The target was 7-carboxy-7-deazaguanine synthase, a radical SAM enzyme of queuosine biosynthesis.

Target sequence: MSIDAVLAEVSRHPTRQVCVTGGEPLAQKDAPQLLSALCDAGYEVALETSGALDISGVDPRVFRIMDLKAPSSGECGRNRWENLDCLTAKDEIKIVVASRNDYEWARETIGEHGLPARCPVLLSPAQGQIDPAELAEWILADGLEVRLQLQLHKVLWGNMRGK

The site lay near its N-terminus, where a strand runs beside helices and loops. The binder was a 123-residue nanobody, numbered here sequentially along its chain.

Starting design: QVQLQESGGGLVQAGSSLRLACAATGSISDFIAMGWYRQAPGKQRGMVAIIFHDGGTDYADSVKGRFTISRDNAKNTVYLQMNSLKPEDTATYYCHAIDVDESGGMIYLELYWGQGTQVTVSS

Predicted starting complex, target first:
Amino acid sequence: MSIDAVLAEVSRHPTRQVCVTGGEPLAQKDAPQLLSALCDAGYEVALETSGALDISGVDPRVFRIMDLKAPSSGECGRNRWENLDCLTAKDEIKIVVASRNDYEWARETIGEHGLPARCPVLLSPAQGQIDPAELAEWILADGLEVRLQLQLHKVLWGNMRGK
Amino acid sequence: QVQLQESGGGLVQAGSSLRLACAATGSISDFIAMGWYRQAPGKQRGMVAIIFHDGGTDYADSVKGRFTISRDNAKNTVYLQMNSLKPEDTATYYCHAIDVDESGGMIYLELYWGQGTQVTVSS
Repeated sequence: MSIDAVLAEVSRHPTRQVCVTGGEPLAQKDAPQLLSALCDAGYEVALETSGALDISGVDPRVFRIMDLKAPSSGECGRNRWENLDCLTAKDEIKIVVASRNDYEWARETIGEHGLPARCPVLLSPAQGQIDPAELAEWILADGLEVRLQLQLHKVLWGNMRGK
Repeated sequence: QVQLQESGGGLVQAGSSLRLACAATGSISDFIAMGWYRQAPGKQRGMVAIIFHDGGTDYADSVKGRFTISRDNAKNTVYLQMNSLKPEDTATYYCHAIDVDESGGMIYLELYWGQGTQVTVSS
């Protein structure tokens, strides 16, 4: 991967906020170097990651947005729970909710691990699988300490933006 | 979601040619780069060839003059023509794509990989 070519393309855009994402960035050996290079170039850098790999080695300047995979994903068993111990207040946890069962799992997981005390927690409705308004109503009824994030909005309200 | 599917791998004799294809499907966008990496057993995954959206290309020194990368934007497909194959070209070949998009004041840098296709070159 040519980090210089990536930096050149990123520099064509006026904004200074970059989110590195895709099919699990941390599986790529060059990802740590890319993340650091973006930070060195003066960008505010976020990383979206599945939570299945160890996140503790990521450059501390990077805002980590870590998924916790709910049961409907089929990847709930791949959550690396040890990652919770290295999250800081600048990081975020994101849970995609596709069903009432996913919501109930998320609610129990949030309580069991005290997730809001570690970092902001975002619930996102799986497009076409759950009504966002219905998810919002569940959150309000439970008084759950989370933020609702639509999947069409990538990282607009995260720690990176000072929300 | 973008999905990359490789095809065209196989077992061939040294001196032969193969053509690999990688089709992008799903939520398709104009990638800033698509390319091929390869990984032989016991080695790290290394760049083979990359083609940028402006038509520029880059090749590993070991394949220059023998391999040609091209793409068909209408089909969202990138090709690797591999001529004069050698036993040292034996590897799993992975399709790679890079997307950069701006939305809501944020640049999204998305990195994609295919599942890989095996190329084996016998002497």

Initially, binder CDR3 residues I107, L109 and L111 formed backbone hydrogen bonds along target Q17–G23, while CDR1 and CDR2 touched the target helix bearing A5 and E9. All substitutions below were in the binder. Structures and outcomes alike were computed predictions, not laboratory measurements.

## Mutant 1: L109S

L109→S altered a CDR3 leucine that rested against target V6, V20 and L34. Modelled in complex with the target, the mutant was seemingly a far weaker binder than the starting design. No reliable pose emerged, probably because a small, polar serine could not fill this hydrophobic pocket.

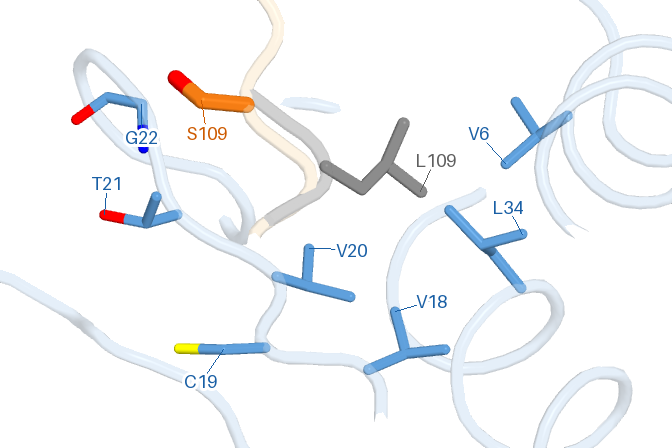
L109→S near target V6, V20 and L34, with the old side chain gray, the new one orange and target residues blue. In every panel, a dashed line is a polar contact in that particular model; the discussion ignores those that don't recur across predictions.

## Mutant 2: L109I

L109→I replaced the same leucine with its isomer. In the model, this seemed favorable to binding, and the mutant became the current lead. I109 kept the backbone bonds to target C19 and T21 and the contacts with V6 and V20, exchanging L34 for V10, V18 and L38. Binder I98 also reached target V6. The β-branched side chain probably suited both the strand conformation and the pocket's shape.

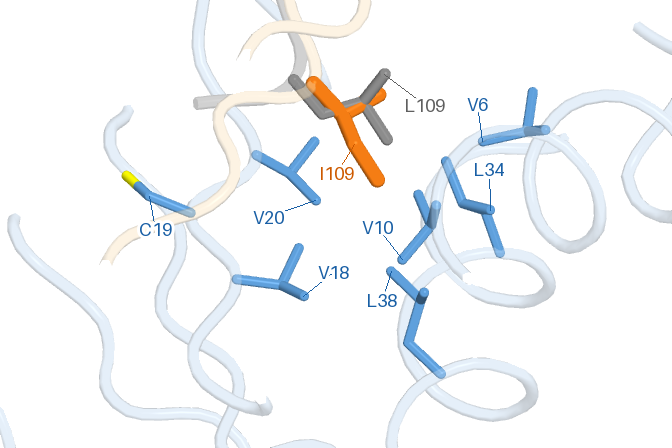
L109→I among target V6, V10, V18, V20, L34 and L38.

## Mutant 3: I98F/I107R/L111T

I98→F/I107→R/L111→T changed three aliphatic CDR3 residues. I98 had touched target V6, I107 had lain against V10, H13, T15 and V18, and L111 against V20 and P25. The prediction amounted to a large loss for binding, with no dependable placement of the nanobody. Putting charged or polar groups on largely nonpolar surfaces was a plausible cause, although no substitution was isolated.

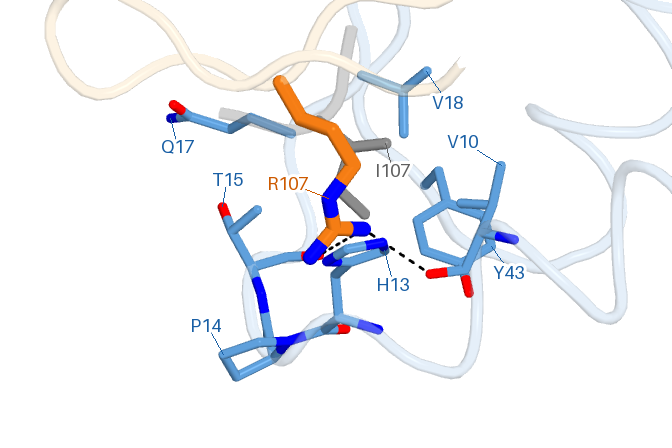
I107→R near target V10, H13, T15 and V18.

## Mutant 4: F52V/G104K

F52→V/G104→K affected a CDR2 phenylalanine on target S2 and A5 and a CDR3 glycine that grazed target W157. The modelled grip neither tightened nor loosened appreciably, and the current lead was retained. V52 kept only A5, K104 found no stable partner, and framework W113 gained a hydrogen bond to the backbone of target E24. The aromatic ring at position 52 appeared dispensable.

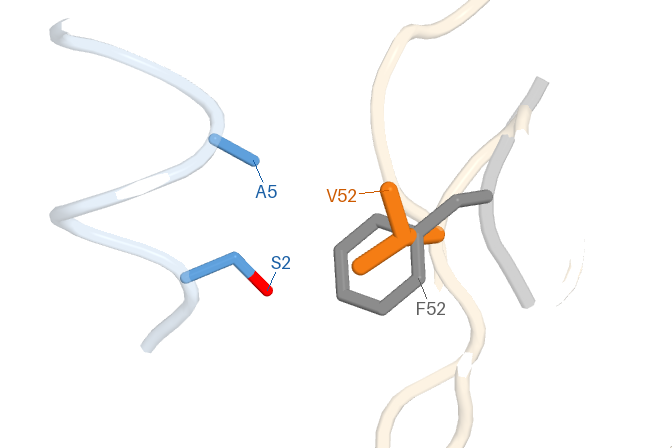
F52→V beside target S2 and A5.

## Mutant 5: S103P

S103→P replaced a CDR3 serine that only brushed target W157, M160 and R161. The substitution was expected to lower affinity. P103 made no consistent contact, and binder M106 lost target V18 and C19, although binder E102 gained a hydrogen bond to H13 and contact with T15. Proline may have constrained the loop into a less suitable shape.

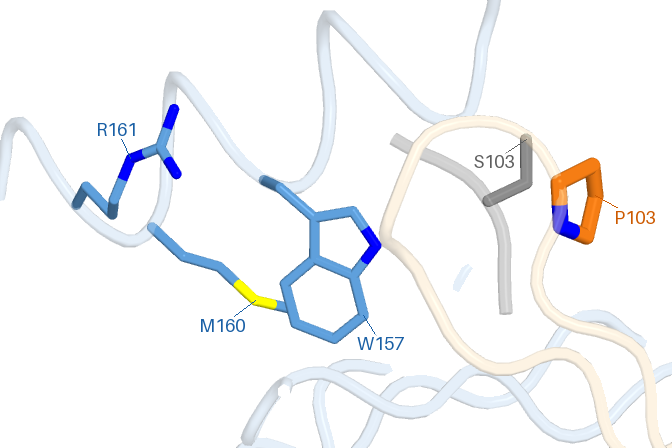
S103→P near target W157, M160 and R161.

## Mutant 6: D101T/I107H

D101→T/I107→H changed a CDR3 aspartate at the fringe of target R161 and the isoleucine on V10, H13, T15 and V18. The modelled mutant was seemingly a weaker binder. T101 had no lasting contact, while H107 kept the isoleucine's partners and added hydrogen bonds to the V10 and T15 backbone. Binder G105 lost its bond to target T15, though a few contacts formed elsewhere. The new bonds may not have repaid the cost of burying a polar ring, but D101→T could also have contributed.

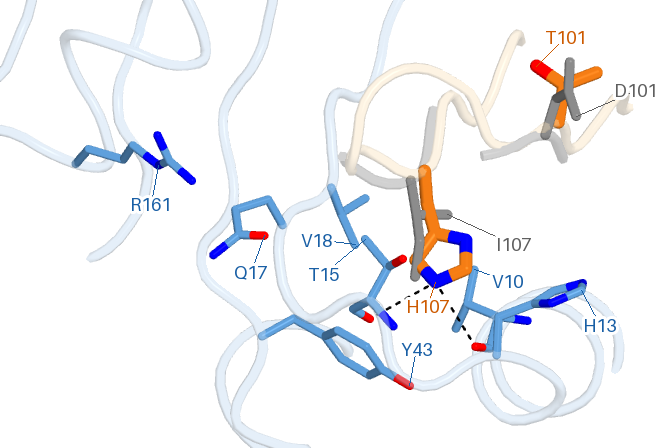
D101→T/I107→H with target V10, H13, T15, V18 and R161.

## Mutant 7: E110P/L111R

In E110→P/L111→R, the glutamate had touched target T21 and formed a salt bridge with R161. The leucine had covered V20 and P25 and bonded through its backbone to T21 and G23. Placed in the current lead, the pair seemed strongly unfavorable to predicted binding, and no credible complex resulted. Proline could have distorted the paired strand, and arginine brought charge to a nonpolar patch; either might have sufficed.

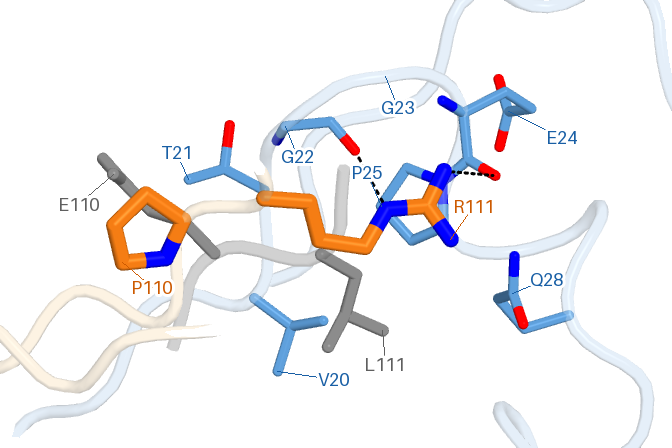
E110→P/L111→R along target V20 through P25.

## Mutant 8: F52T/L111F

F52→T/L111→F replaced the phenylalanine on target S2 and A5 and the leucine on V20 and P25. The computed result was a gain for binding, and both substitutions passed into the current lead. T52 had no regular contact, whereas F111 preserved the leucine's interactions and added target M1, Q28 and L34. Fuller coverage of this patch by the ring was the likely reason, though it was not tested alone.

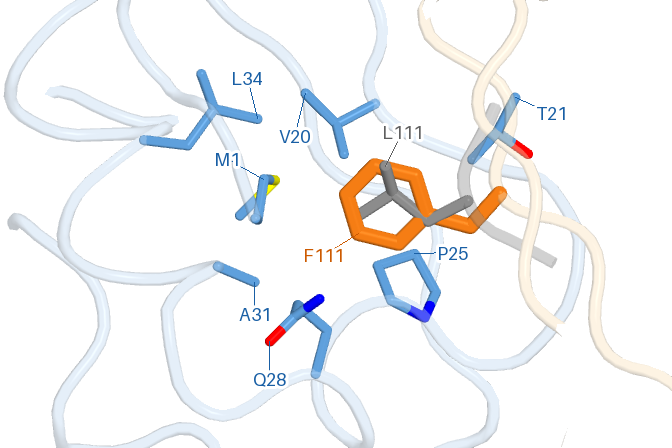
L111→F among target M1, V20, P25, Q28 and L34.

## Mutant 9: E102W/M106Y

E102→W/M106→Y put aromatic rings in CDR3, where the glutamate had touched target H13 and the methionine Q17, V18 and C19. The predicted grip loosened. W102 still touched H13, and Y106 kept Q17 but traded V18 and C19 for W157 and G158. Binder I50 picked up target M1. One or both rings may have been too bulky for this part of the loop.

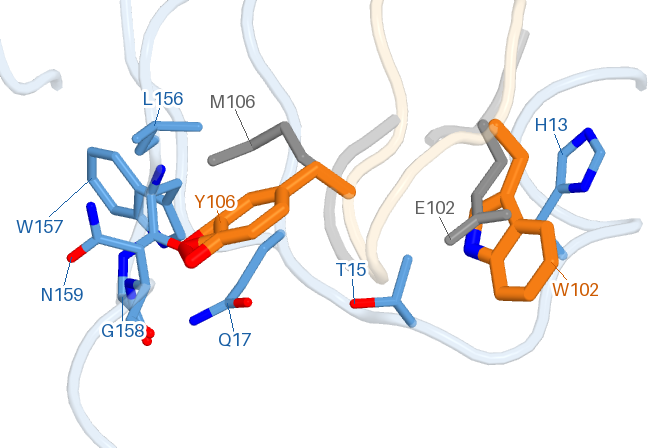
E102→W/M106→Y near target H13, Q17, W157 and G158.

## Mutant 10: G105T/I109Y

G105→T/I109→Y altered a CDR3 glycine that skimmed target T15 and Q17 and the isoleucine seated among V6, V10, V18, V20 and L38. The pair was expected to lower affinity sharply and yielded no trustworthy pose. Tyrosine was probably too large and polar for the pocket, although losing the flexible glycine could also have mattered.

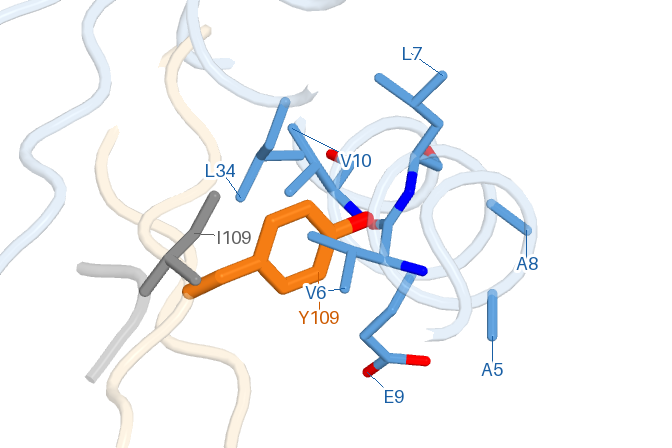
I109→Y laid onto the earlier design's pose, near target V6, V10 and L34.

## Mutant 11: E102V

E102→V removed the charge from the residue resting on target H13. In the modelled complex, the mutant was seemingly no different as a binder, and it was not carried forward. V102 still touched H13, and binder I50 gained target M1. The H13 contact apparently did not require an acid.

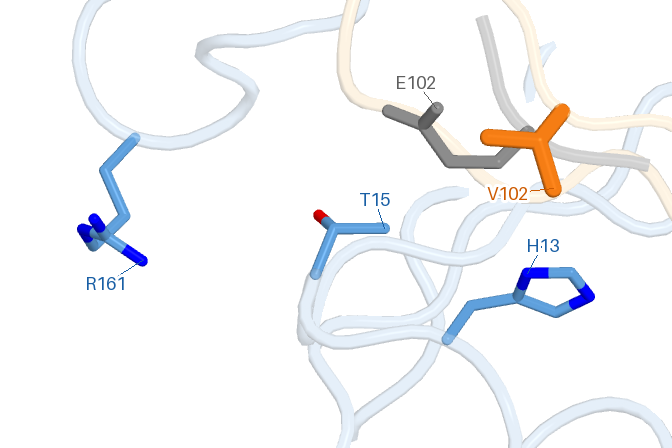
E102→V beside target H13, T15 and R161.

## Mutant 12: I50V/E102D

I50→V/E102→D shortened a CDR2 isoleucine in marginal contact with target M1 and S2, and the glutamate on H13. The pair seemed inconsequential for predicted binding, so the current lead stood. V50 only grazed M1, and D102 retained H13. Both positions were probably peripheral enough to tolerate a slightly smaller side chain.

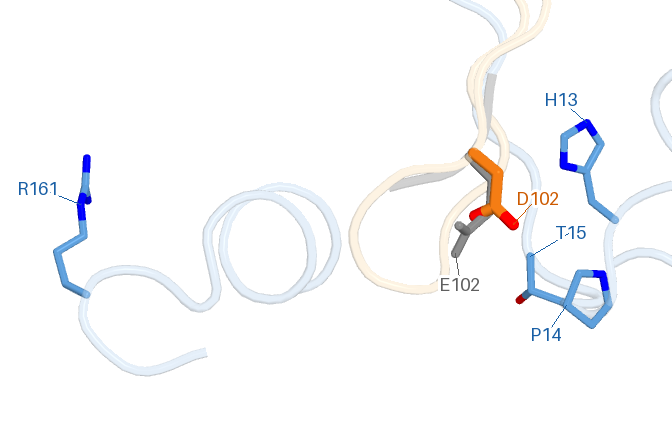
E102→D beside target H13, T15 and R161.

## Mutant 13: M34I/M106I/E110T

In M34→I/M106→I/E110→T, CDR1 residue M34 had no persistent target contact, M106 lay on target Q17, V18 and C19, and E110 now touched only T21. The combination was a predicted gain for binding and became the current lead. I34 stayed off the target, I106 touched only Q17, and T110 kept T21, while framework R45 reached target A27. The contacts did not clearly explain the gain. β-branched residues at 106 and 110 may have favored the extended shape of CDR3.

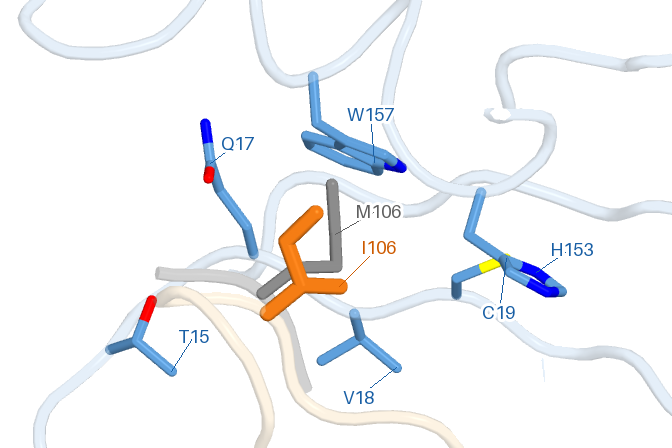
M106→I near target Q17, V18 and C19.

## Mutant 14: A33T/G104R

A33→T/G104→R changed a CDR1 and a CDR3 residue, neither in sustained contact with the target. The modelled grip tightened, and both substitutions joined the current lead. T33 brushed target S2, and R104 had no stable partner. Binder I50 gained contact with target S2, and binder I98 with V6. Closer seating at the target's N-terminus was possible, but neither new side chain offered a direct explanation.

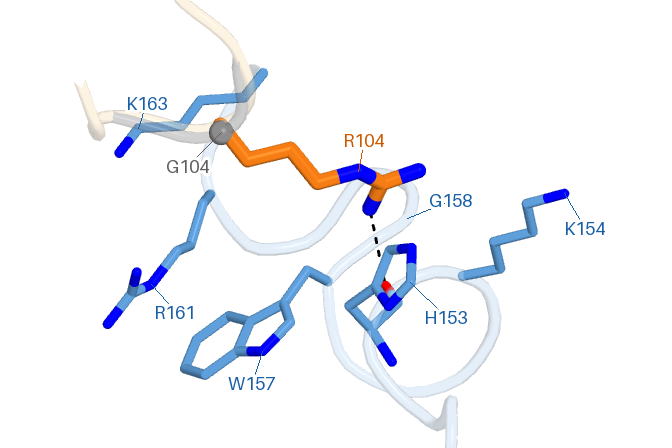
G104→R with target K154, W157 and R161.

## Mutant 15: I32V/I106N/Y108G

I32→V/I106→N/Y108→G affected CDR1 residue I32, on target A5, V6 and E9, and CDR3 residues I106 and Y108, on Q17 and C19 respectively. The set was expected to lower affinity and was not kept. V32 retained all its partners, but N106 only skimmed T15 and Q17, and G108 scarcely reached C19. Reduced packing and a more flexible strand were plausible causes, though the substitutions were not separated.

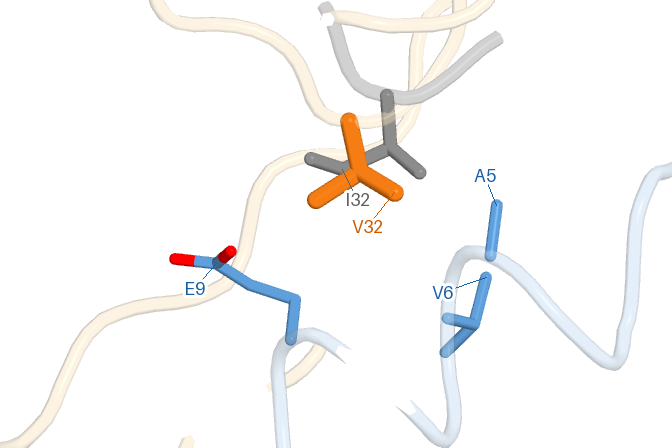
I32→V against target A5, V6 and E9.

## The final design

Mutant 14 was the best design overall, carrying A33→T/M34→I/F52→T/G104→R/M106→I/L109→I/E110→T/L111→F. It was predicted to bind far better than the starting design, with a confidently modelled interface.

Final sequence: QVQLQESGGGLVQAGSSLRLACAATGSISDFITIGWYRQAPGKQRGMVAIITHDGGTDYADSVKGRFTISRDNAKNTVYLQMNSLKPEDTATYYCHAIDVDESRGIIYITFYWGQGTQVTVSS

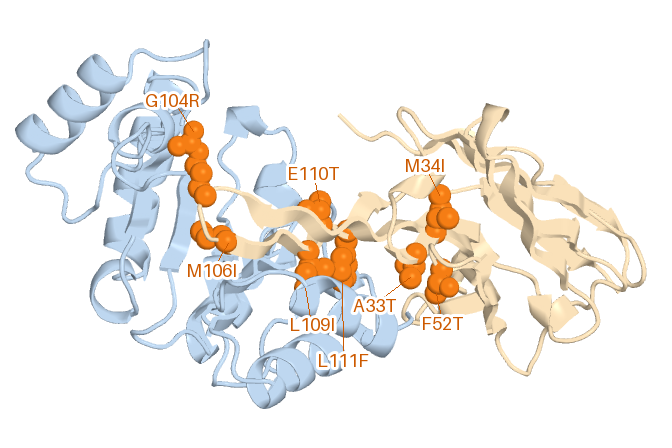
The final complex, with the target pale blue, the binder pale orange and side chains that differ from the start as orange spheres.

## What the predictions favored

The predictions favored an extended CDR3 paired with target Q17–G23, anchored by hydrophobic side chains at alternating binder positions. These were isoleucine at 107, against target V10, H13, T15 and V18; isoleucine at 109, among V6, V10, V18, V20 and L38; and phenylalanine at 111, over M1, V20, P25, Q28 and L34. Only the preference at 109 was established by single substitutions.

Between these anchors, the best design had I106, Y108 and T110, all residues suited to a strand. Binder I32, I98 and V100 covered the target's first helix, while Y37, H96 and W113 engaged target Q28. Position 52 did not need a ring, and position 102 tolerated valine or aspartate.

The predictions argued against polar or charged side chains at the three anchors, a small residue or tyrosine at 109, proline at 103 or 110, and glycine at 108. Apart from serine at 109 and proline at 103, these cautions rested on mutants with several substitutions.